# An antibody Fv against the sulfur carrier protein ThiS

The starting design was an antibody Fv modelled against bacterial ThiS, with its heavy chain, VH, lying across the target's strands, loops and a short helix.

Target: MIRVNDKFTVRWRPGMTIRDLLNELKFTFPRLVIAVNGEVIPRDDWETYELQDGDEVKVIHMTAGG

Starting design: VH: QVQLVQSGAEVKKPGSSVKVSCKASGGSILVLHISWVRQAPGQGLEWMGWILLFFDQRNYAQKFQGRVIITADESSNTAYMELNSLKSEDTAVYYCAKHFTIRSSPNSKRGVHILLIWGQGTMVTVSS VL: DIVLTQTPLSLPVSLGDQASISCRSSQSLVDDDGDTVLHWYLQKPGQSPKLLIYKASNRFSGVPDRFSGSGSGTDFTLKISRVEAEDLGVYFCSQNLVDNVFTFGAGTKLELK

Numbering runs sequentially along each chain. Binder residues are marked VH or VL, and unmarked ones belong to the target. CDR-H1 and CDR-H2 covered a hydrophobic patch of Val33, Val40 and Pro42, while the long CDR-H3 reached Glu39, Asp45, Tyr49 and Asp55.

Every structure here, and every gain, loss or tie, was computed rather than measured. Each variant was built on the incumbent, the best design up to that point.

## 1. VH Gly111

We begin with aspartate in place of VH Gly111, whose backbone hydrogen-bonded to Glu39. Relative to the incumbent, this greatly weakened the predicted association. The aspartate touched and hydrogen-bonded to Tyr49, but the backbone bonds to Glu39 and, from VH Lys109, to Asn37 disappeared. An added side chain, acidic like Glu39, probably displaced the loop.

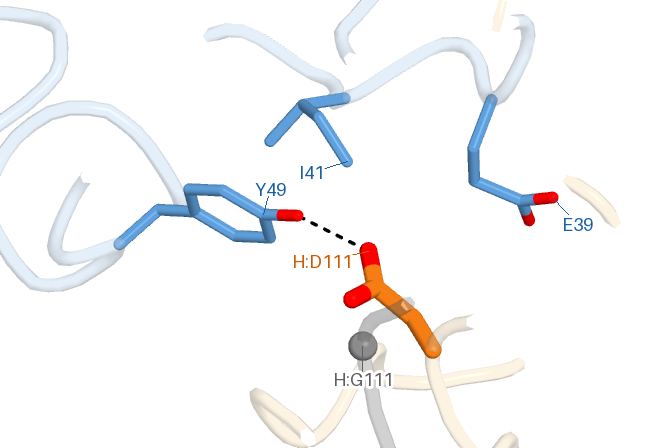
Aspartate (orange) in place of VH Gly111 (gray), with the target's Glu39, Ile41 and Tyr49 in blue. In every panel, a dashed line is a polar contact in that particular model; the discussion ignores those that don't recur across predictions.

## 2. VH Val31 and Lys98

Next came leucine in place of VH Val31, which sat on the hydrophobic patch, and proline in place of VH Lys98, a salt-bridge partner of Asp45. The pair appeared highly detrimental to predicted binding. No reliable pose emerged. Proline cannot form that bridge and leucine needs more room, so either could have contributed.

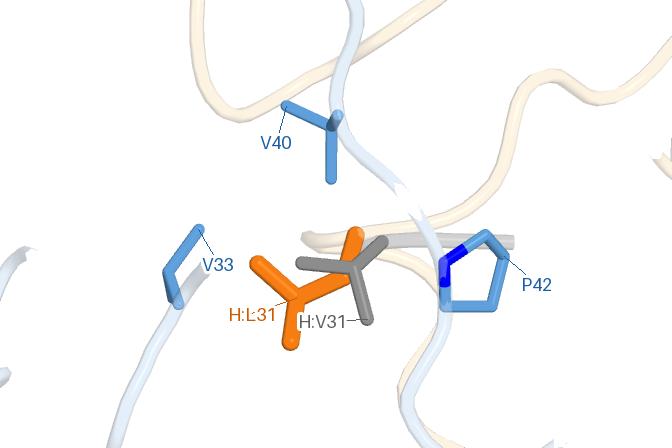
Leucine in place of VH Val31, with Val33, Val40 and Pro42.

## 3. VH Gly26, Leu32 and Arg103

Here alanine stood in place of VH Gly26, which grazed Asp44, valine in place of VH Leu32, which rested on Pro42, and tyrosine in place of VH Arg103. That arginine lay against Tyr49 and Gln52, paired backbones with Glu50 and bridged to Asp55. The variant was predicted to be a much poorer binder. Its position was uncertain, and losing the arginine's charge was one possible cause.

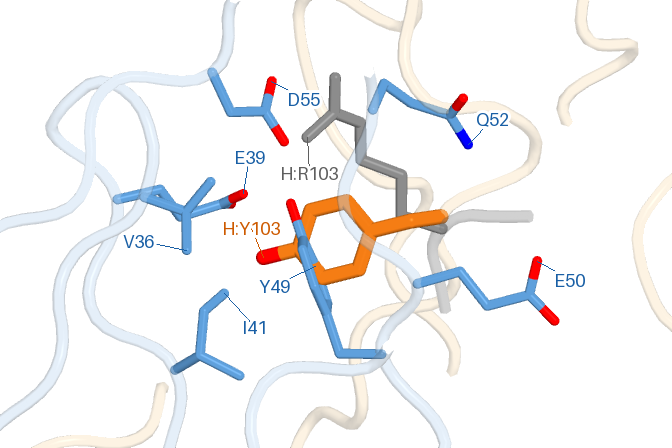
Tyrosine in place of VH Arg103, laid onto the earlier pose, with Tyr49, Gln52 and Asp55.

## 4. VH Phe55 and His113

This variant had leucine in place of VH Phe55, which leaned on Val40, and glutamate in place of VH His113, which hydrogen-bonded to Glu39. The modelled association weakened sharply. The complex could not be placed with confidence. Facing one carboxylate with another may have caused repulsion.

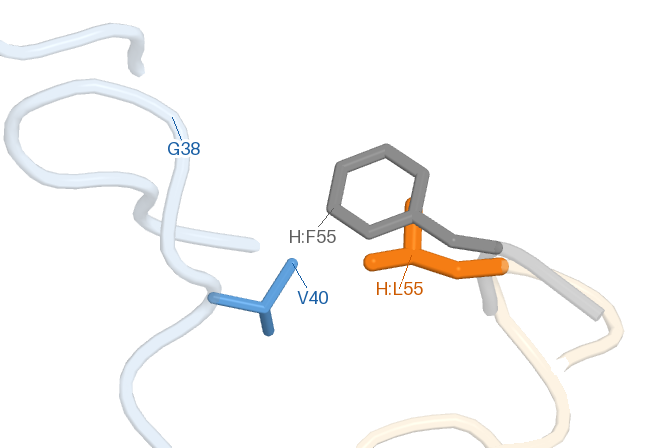
Leucine in place of VH Phe55, with Gly38 and Val40.

## 5. VH Thr101, Arg103 and Gly111

Consider lysine in place of VH Thr101, leucine in place of VH Arg103 and lysine in place of VH Gly111. The threonine touched Ile41 and Tyr49 and bonded to Asp45 through its backbone, while the others held Asp55 and Glu39. The combination appeared very harmful to predicted binding. Without a dependable pose, the blame could not be apportioned.

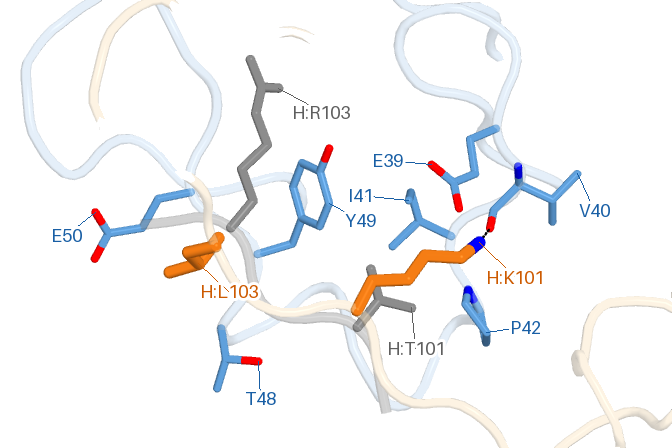
Leucine in place of VH Arg103 and lysine in place of VH Thr101, with Ile41, Tyr49 and Glu50.

## 6. VH Phe55, His113 and Ile117

Then came isoleucine in place of VH Phe55, lysine in place of VH His113 and tryptophan in place of VH Ile117. The originals met Val40, Glu39 and, faintly, Asp44. This made a far poorer predicted binder, with no settled pose. Offering Glu39 a positive partner evidently did not suffice in this combination.

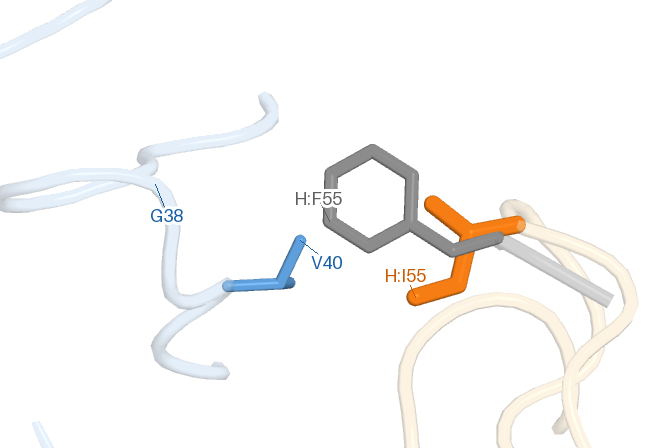
Isoleucine in place of VH Phe55, laid onto the earlier pose, with Gly38 and Val40.

## 7. VH Phe100

Now take lysine in place of VH Phe100, whose ring lay against Asp45. The replacement strengthened the predicted association, and this variant became the incumbent. The lysine formed a salt bridge with Asp45 and a hydrogen bond with Thr48. VH Lys98 also reached Asp44, although VH Val2 lost its bond there. A positive charge probably suited this acidic helix better than a ring did.

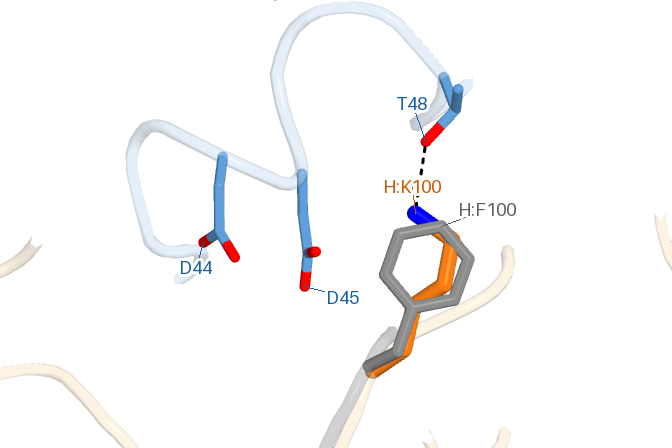
Lysine in place of VH Phe100, with Asp44, Asp45 and Thr48.

## 8. VH Arg110

Glutamine went in place of VH Arg110, which only brushed Glu39 and Tyr49. It appeared inconsequential for predicted binding and was not kept. The glutamine merely skimmed Asn37 and Glu39, suggesting that the charge had contributed little.

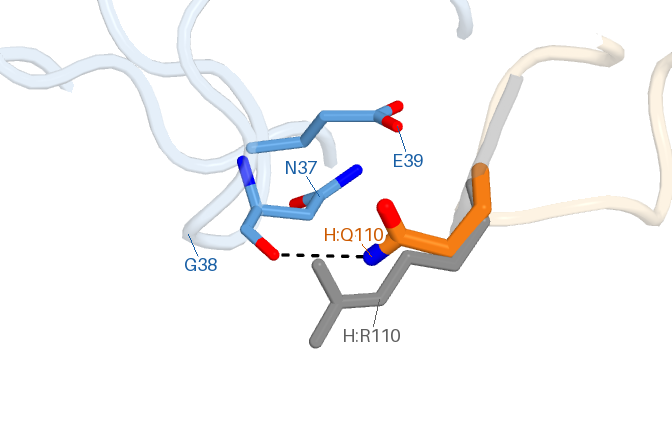
Glutamine in place of VH Arg110, with Asn37, Gly38 and Glu39.

## 9. VH Val31

Leucine in place of VH Val31 returned, this time alone, at the contact with Val33, Val40 and Pro42. It made the Fv a much poorer predicted binder than the incumbent. The leucine retained only Val33, and neighbouring VH Leu32 came off Pro42. The patch apparently fitted compact valine closely, so extra length shifted the loop.

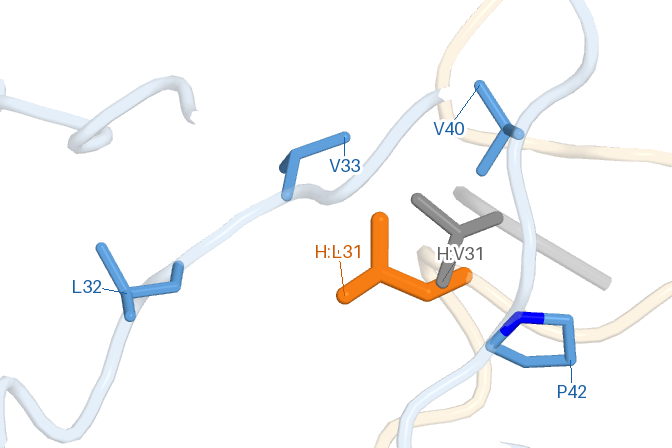
Leucine in place of VH Val31, with the target's Leu32, Val33, Val40 and Pro42.

## 10. VH Val31, Leu32 and Gly111

This variant put methionine in place of VH Val31 and phenylalanine in place of VH Leu32, both on the hydrophobic patch, and tyrosine in place of VH Gly111, beside Glu39. The computed association fell steeply. No trustworthy pose remained. Every side chain had grown, making crowding a plausible explanation.

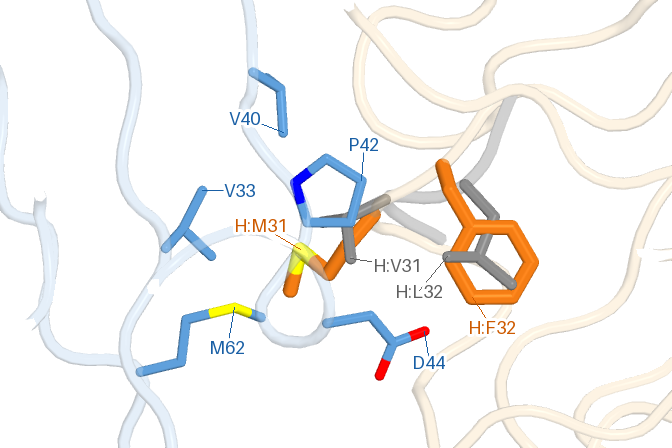
Methionine in place of VH Val31 and phenylalanine in place of VH Leu32, with Val33, Val40 and Pro42.

## 11. VH Ser104 and Arg110

Next were asparagine in place of VH Ser104, which had no stable contact, and phenylalanine in place of VH Arg110, loosely beside Glu39 and Tyr49. The pair appeared beneficial to predicted binding, and both were carried forward. The ring settled on Asn37, the asparagine grazed Glu50, and VH Asn107 gained a backbone bond to Gln52. VH Val2 regained Asp44, while VH Lys98 lost it and VH Gly111 released Glu39. The new packing may have helped, though neither replacement was tested alone.

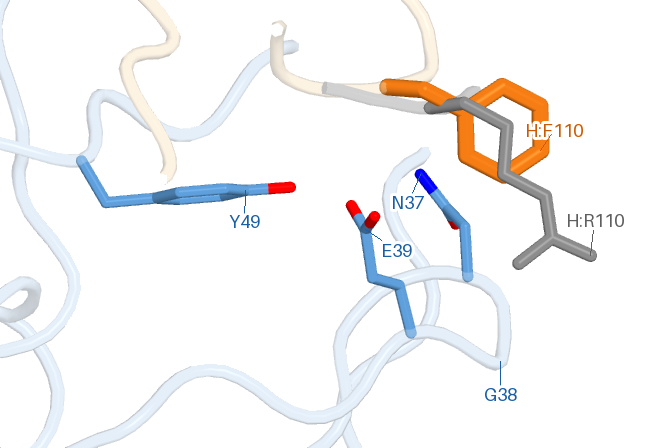
Phenylalanine in place of VH Arg110, with Asn37, Glu39 and Tyr49.

## 12. VH Leu30

Valine went in place of VH Leu30, which scarcely reached Met62. The result was an equivalent predicted binder, so the incumbent stayed. Valine made no lasting contact, suggesting that this edge of the interface mattered little.

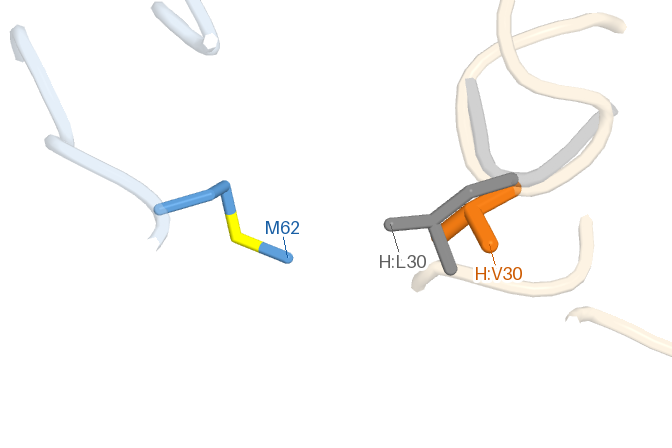
Valine in place of VH Leu30, with Met62.

## 13. VH Val31 and Arg103

Here glutamine stood in place of VH Val31, on the hydrophobic patch, and histidine in place of VH Arg103, the partner of Asp55. The predicted association weakened greatly, and the pose was unresolved. Glutamine was probably too long and polar for the patch, and histidine may have fallen short of Asp55.

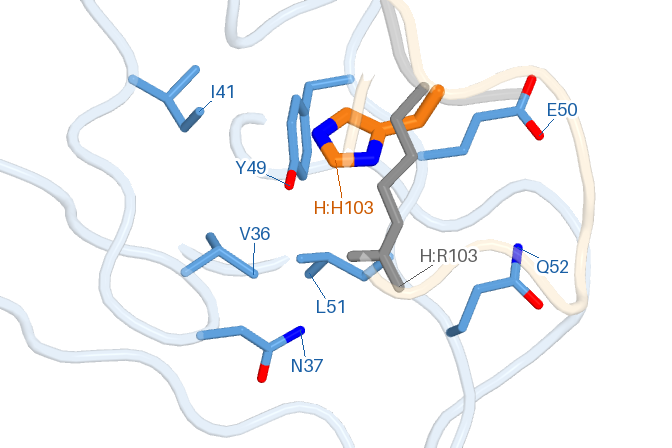
Histidine in place of VH Arg103, laid onto the earlier pose, with Tyr49, Glu50 and Gln52.

## 14. VH Phe55, VH Thr101 and VL Asp32

This variant combined lysine in place of VH Phe55, on Val40, isoleucine in place of VH Thr101, on Ile41 and Tyr49, and serine in place of VL Asp32, which had no regular contact. The set appeared favorable for predicted binding and became the incumbent.

The lysine kept Val40 and hydrogen-bonded to the Gly38 backbone. The isoleucine kept the threonine's contacts and added Glu39, while the serine stayed clear. VH Leu52 reached Val40, VH Phe54 reached Ile60, and VH Gly111 recovered its bond. Fuller packing and the added hydrogen bonds likely helped, but no single replacement could be credited.

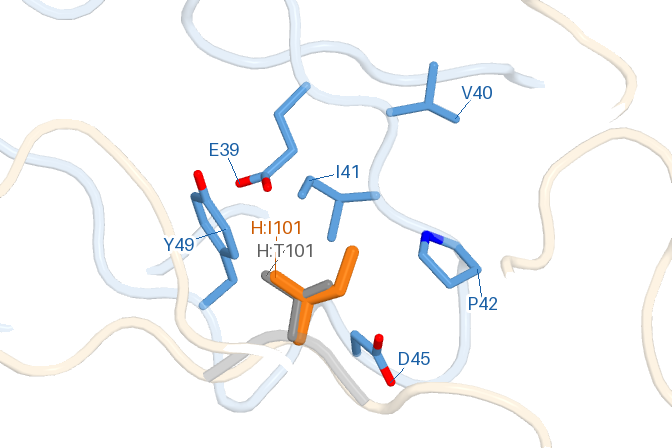
Isoleucine in place of VH Thr101, with Glu39, Ile41, Asp45 and Tyr49.

## 15. VH Lys100, Ser105 and Ser108

Then came leucine in place of VH Lys100, which held Asp45 and Thr48, with proline in place of VH Ser105 and aspartate in place of VH Ser108, both lightly touching Gln52. This made a far poorer predicted binder. The proline met Glu50 and Gln52, and the aspartate's backbone bonded to Gln52, but the leucine hardly touched Asp45. The lost salt bridge probably contributed, consistent with lysine's earlier advantage over phenylalanine.

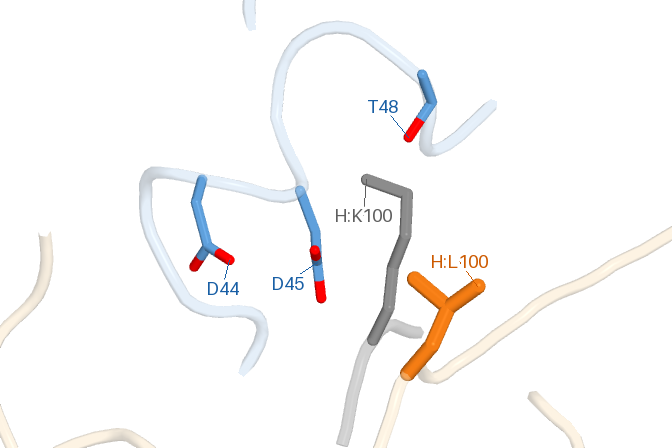
Leucine in place of VH Lys100, with Asp44, Asp45 and Thr48.

## 16. VH Leu52 and Arg103

Serine went in place of VH Leu52, which touched Val40, and asparagine in place of VH Arg103, which spanned Tyr49 to Asp55. The modelled association was much weaker. The serine lost contact, and the asparagine kept Tyr49 and Glu50 but missed Gln52 and Asp55. New contacts elsewhere apparently could not compensate for the shorter side chains.

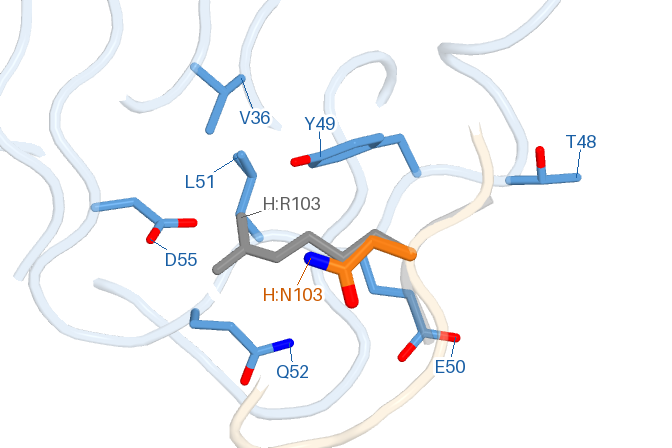
Asparagine in place of VH Arg103, with Tyr49, Glu50, Gln52 and Asp55.

## 17. VH Arg103 and Gly111

Now consider lysine in place of VH Arg103, bridged to Asp55, and tryptophan in place of VH Gly111, bonded to Glu39. The pair appeared strongly detrimental to predicted binding. Despite its charge, the lysine made no bridge. The tryptophan lay against Asn37, Glu39 and Tyr49, but VH Ile101 lost Asp45 and Tyr49, suggesting that the large ring pried the loop away.

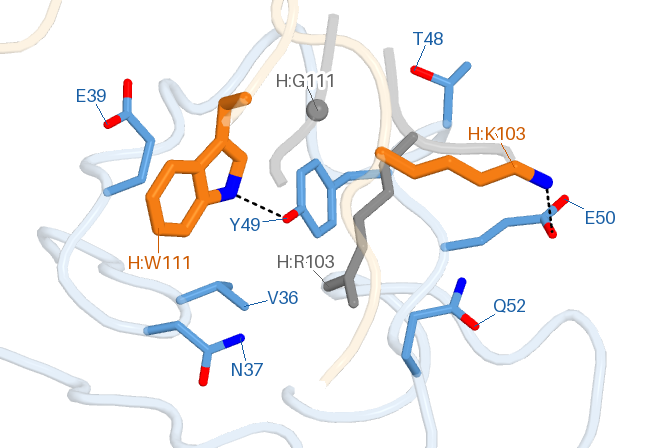
Lysine in place of VH Arg103 and tryptophan in place of VH Gly111, with Glu39, Tyr49 and Gln52.

## What ThiS wanted from a binder

The best design was variant 14, carrying VH Lys55, Lys100, Ile101, Asn104 and Phe110, and VL Ser32. It was predicted to bind far better than the start, with a confidently modelled interface.

Final design: VH: QVQLVQSGAEVKKPGSSVKVSCKASGGSILVLHISWVRQAPGQGLEWMGWILLFKDQRNYAQKFQGRVIITADESSNTAYMELNSLKSEDTAVYYCAKHKIIRNSPNSKFGVHILLIWGQGTMVTVSS VL: DIVLTQTPLSLPVSLGDQASISCRSSQSLVDSDGDTVLHWYLQKPGQSPKLLIYKASNRFSGVPDRFSGSGSGTDFTLKISRVEAEDLGVYFCSQNLVDNVFTFGAGTKLELK

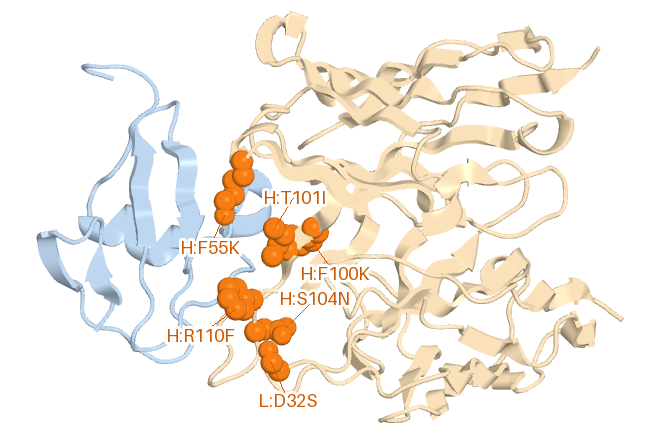
The final complex, with the target pale blue, the binder pale orange and the changed side chains as orange spheres.

The predictions favored closely fitting hydrophobic residues over Val33, Val40 and Pro42: compact VH Val31, supported by VH Leu32, Leu52 and Phe54. They favored positive charge at Asp45, from VH Lys98 and especially VH Lys100, and VH Arg103 reaching past Tyr49 to Asp55. Every variant lacking that arginine fared badly, though each carried other replacements. VH Lys55, Ile101 and Phe110 were supported only in combinations, and VH His113 was best left beside Glu39.

The changes to avoid, by these predictions, were a longer side chain at VH 31, a hydrophobic one at VH 100, and giving up the glycine at VH 111.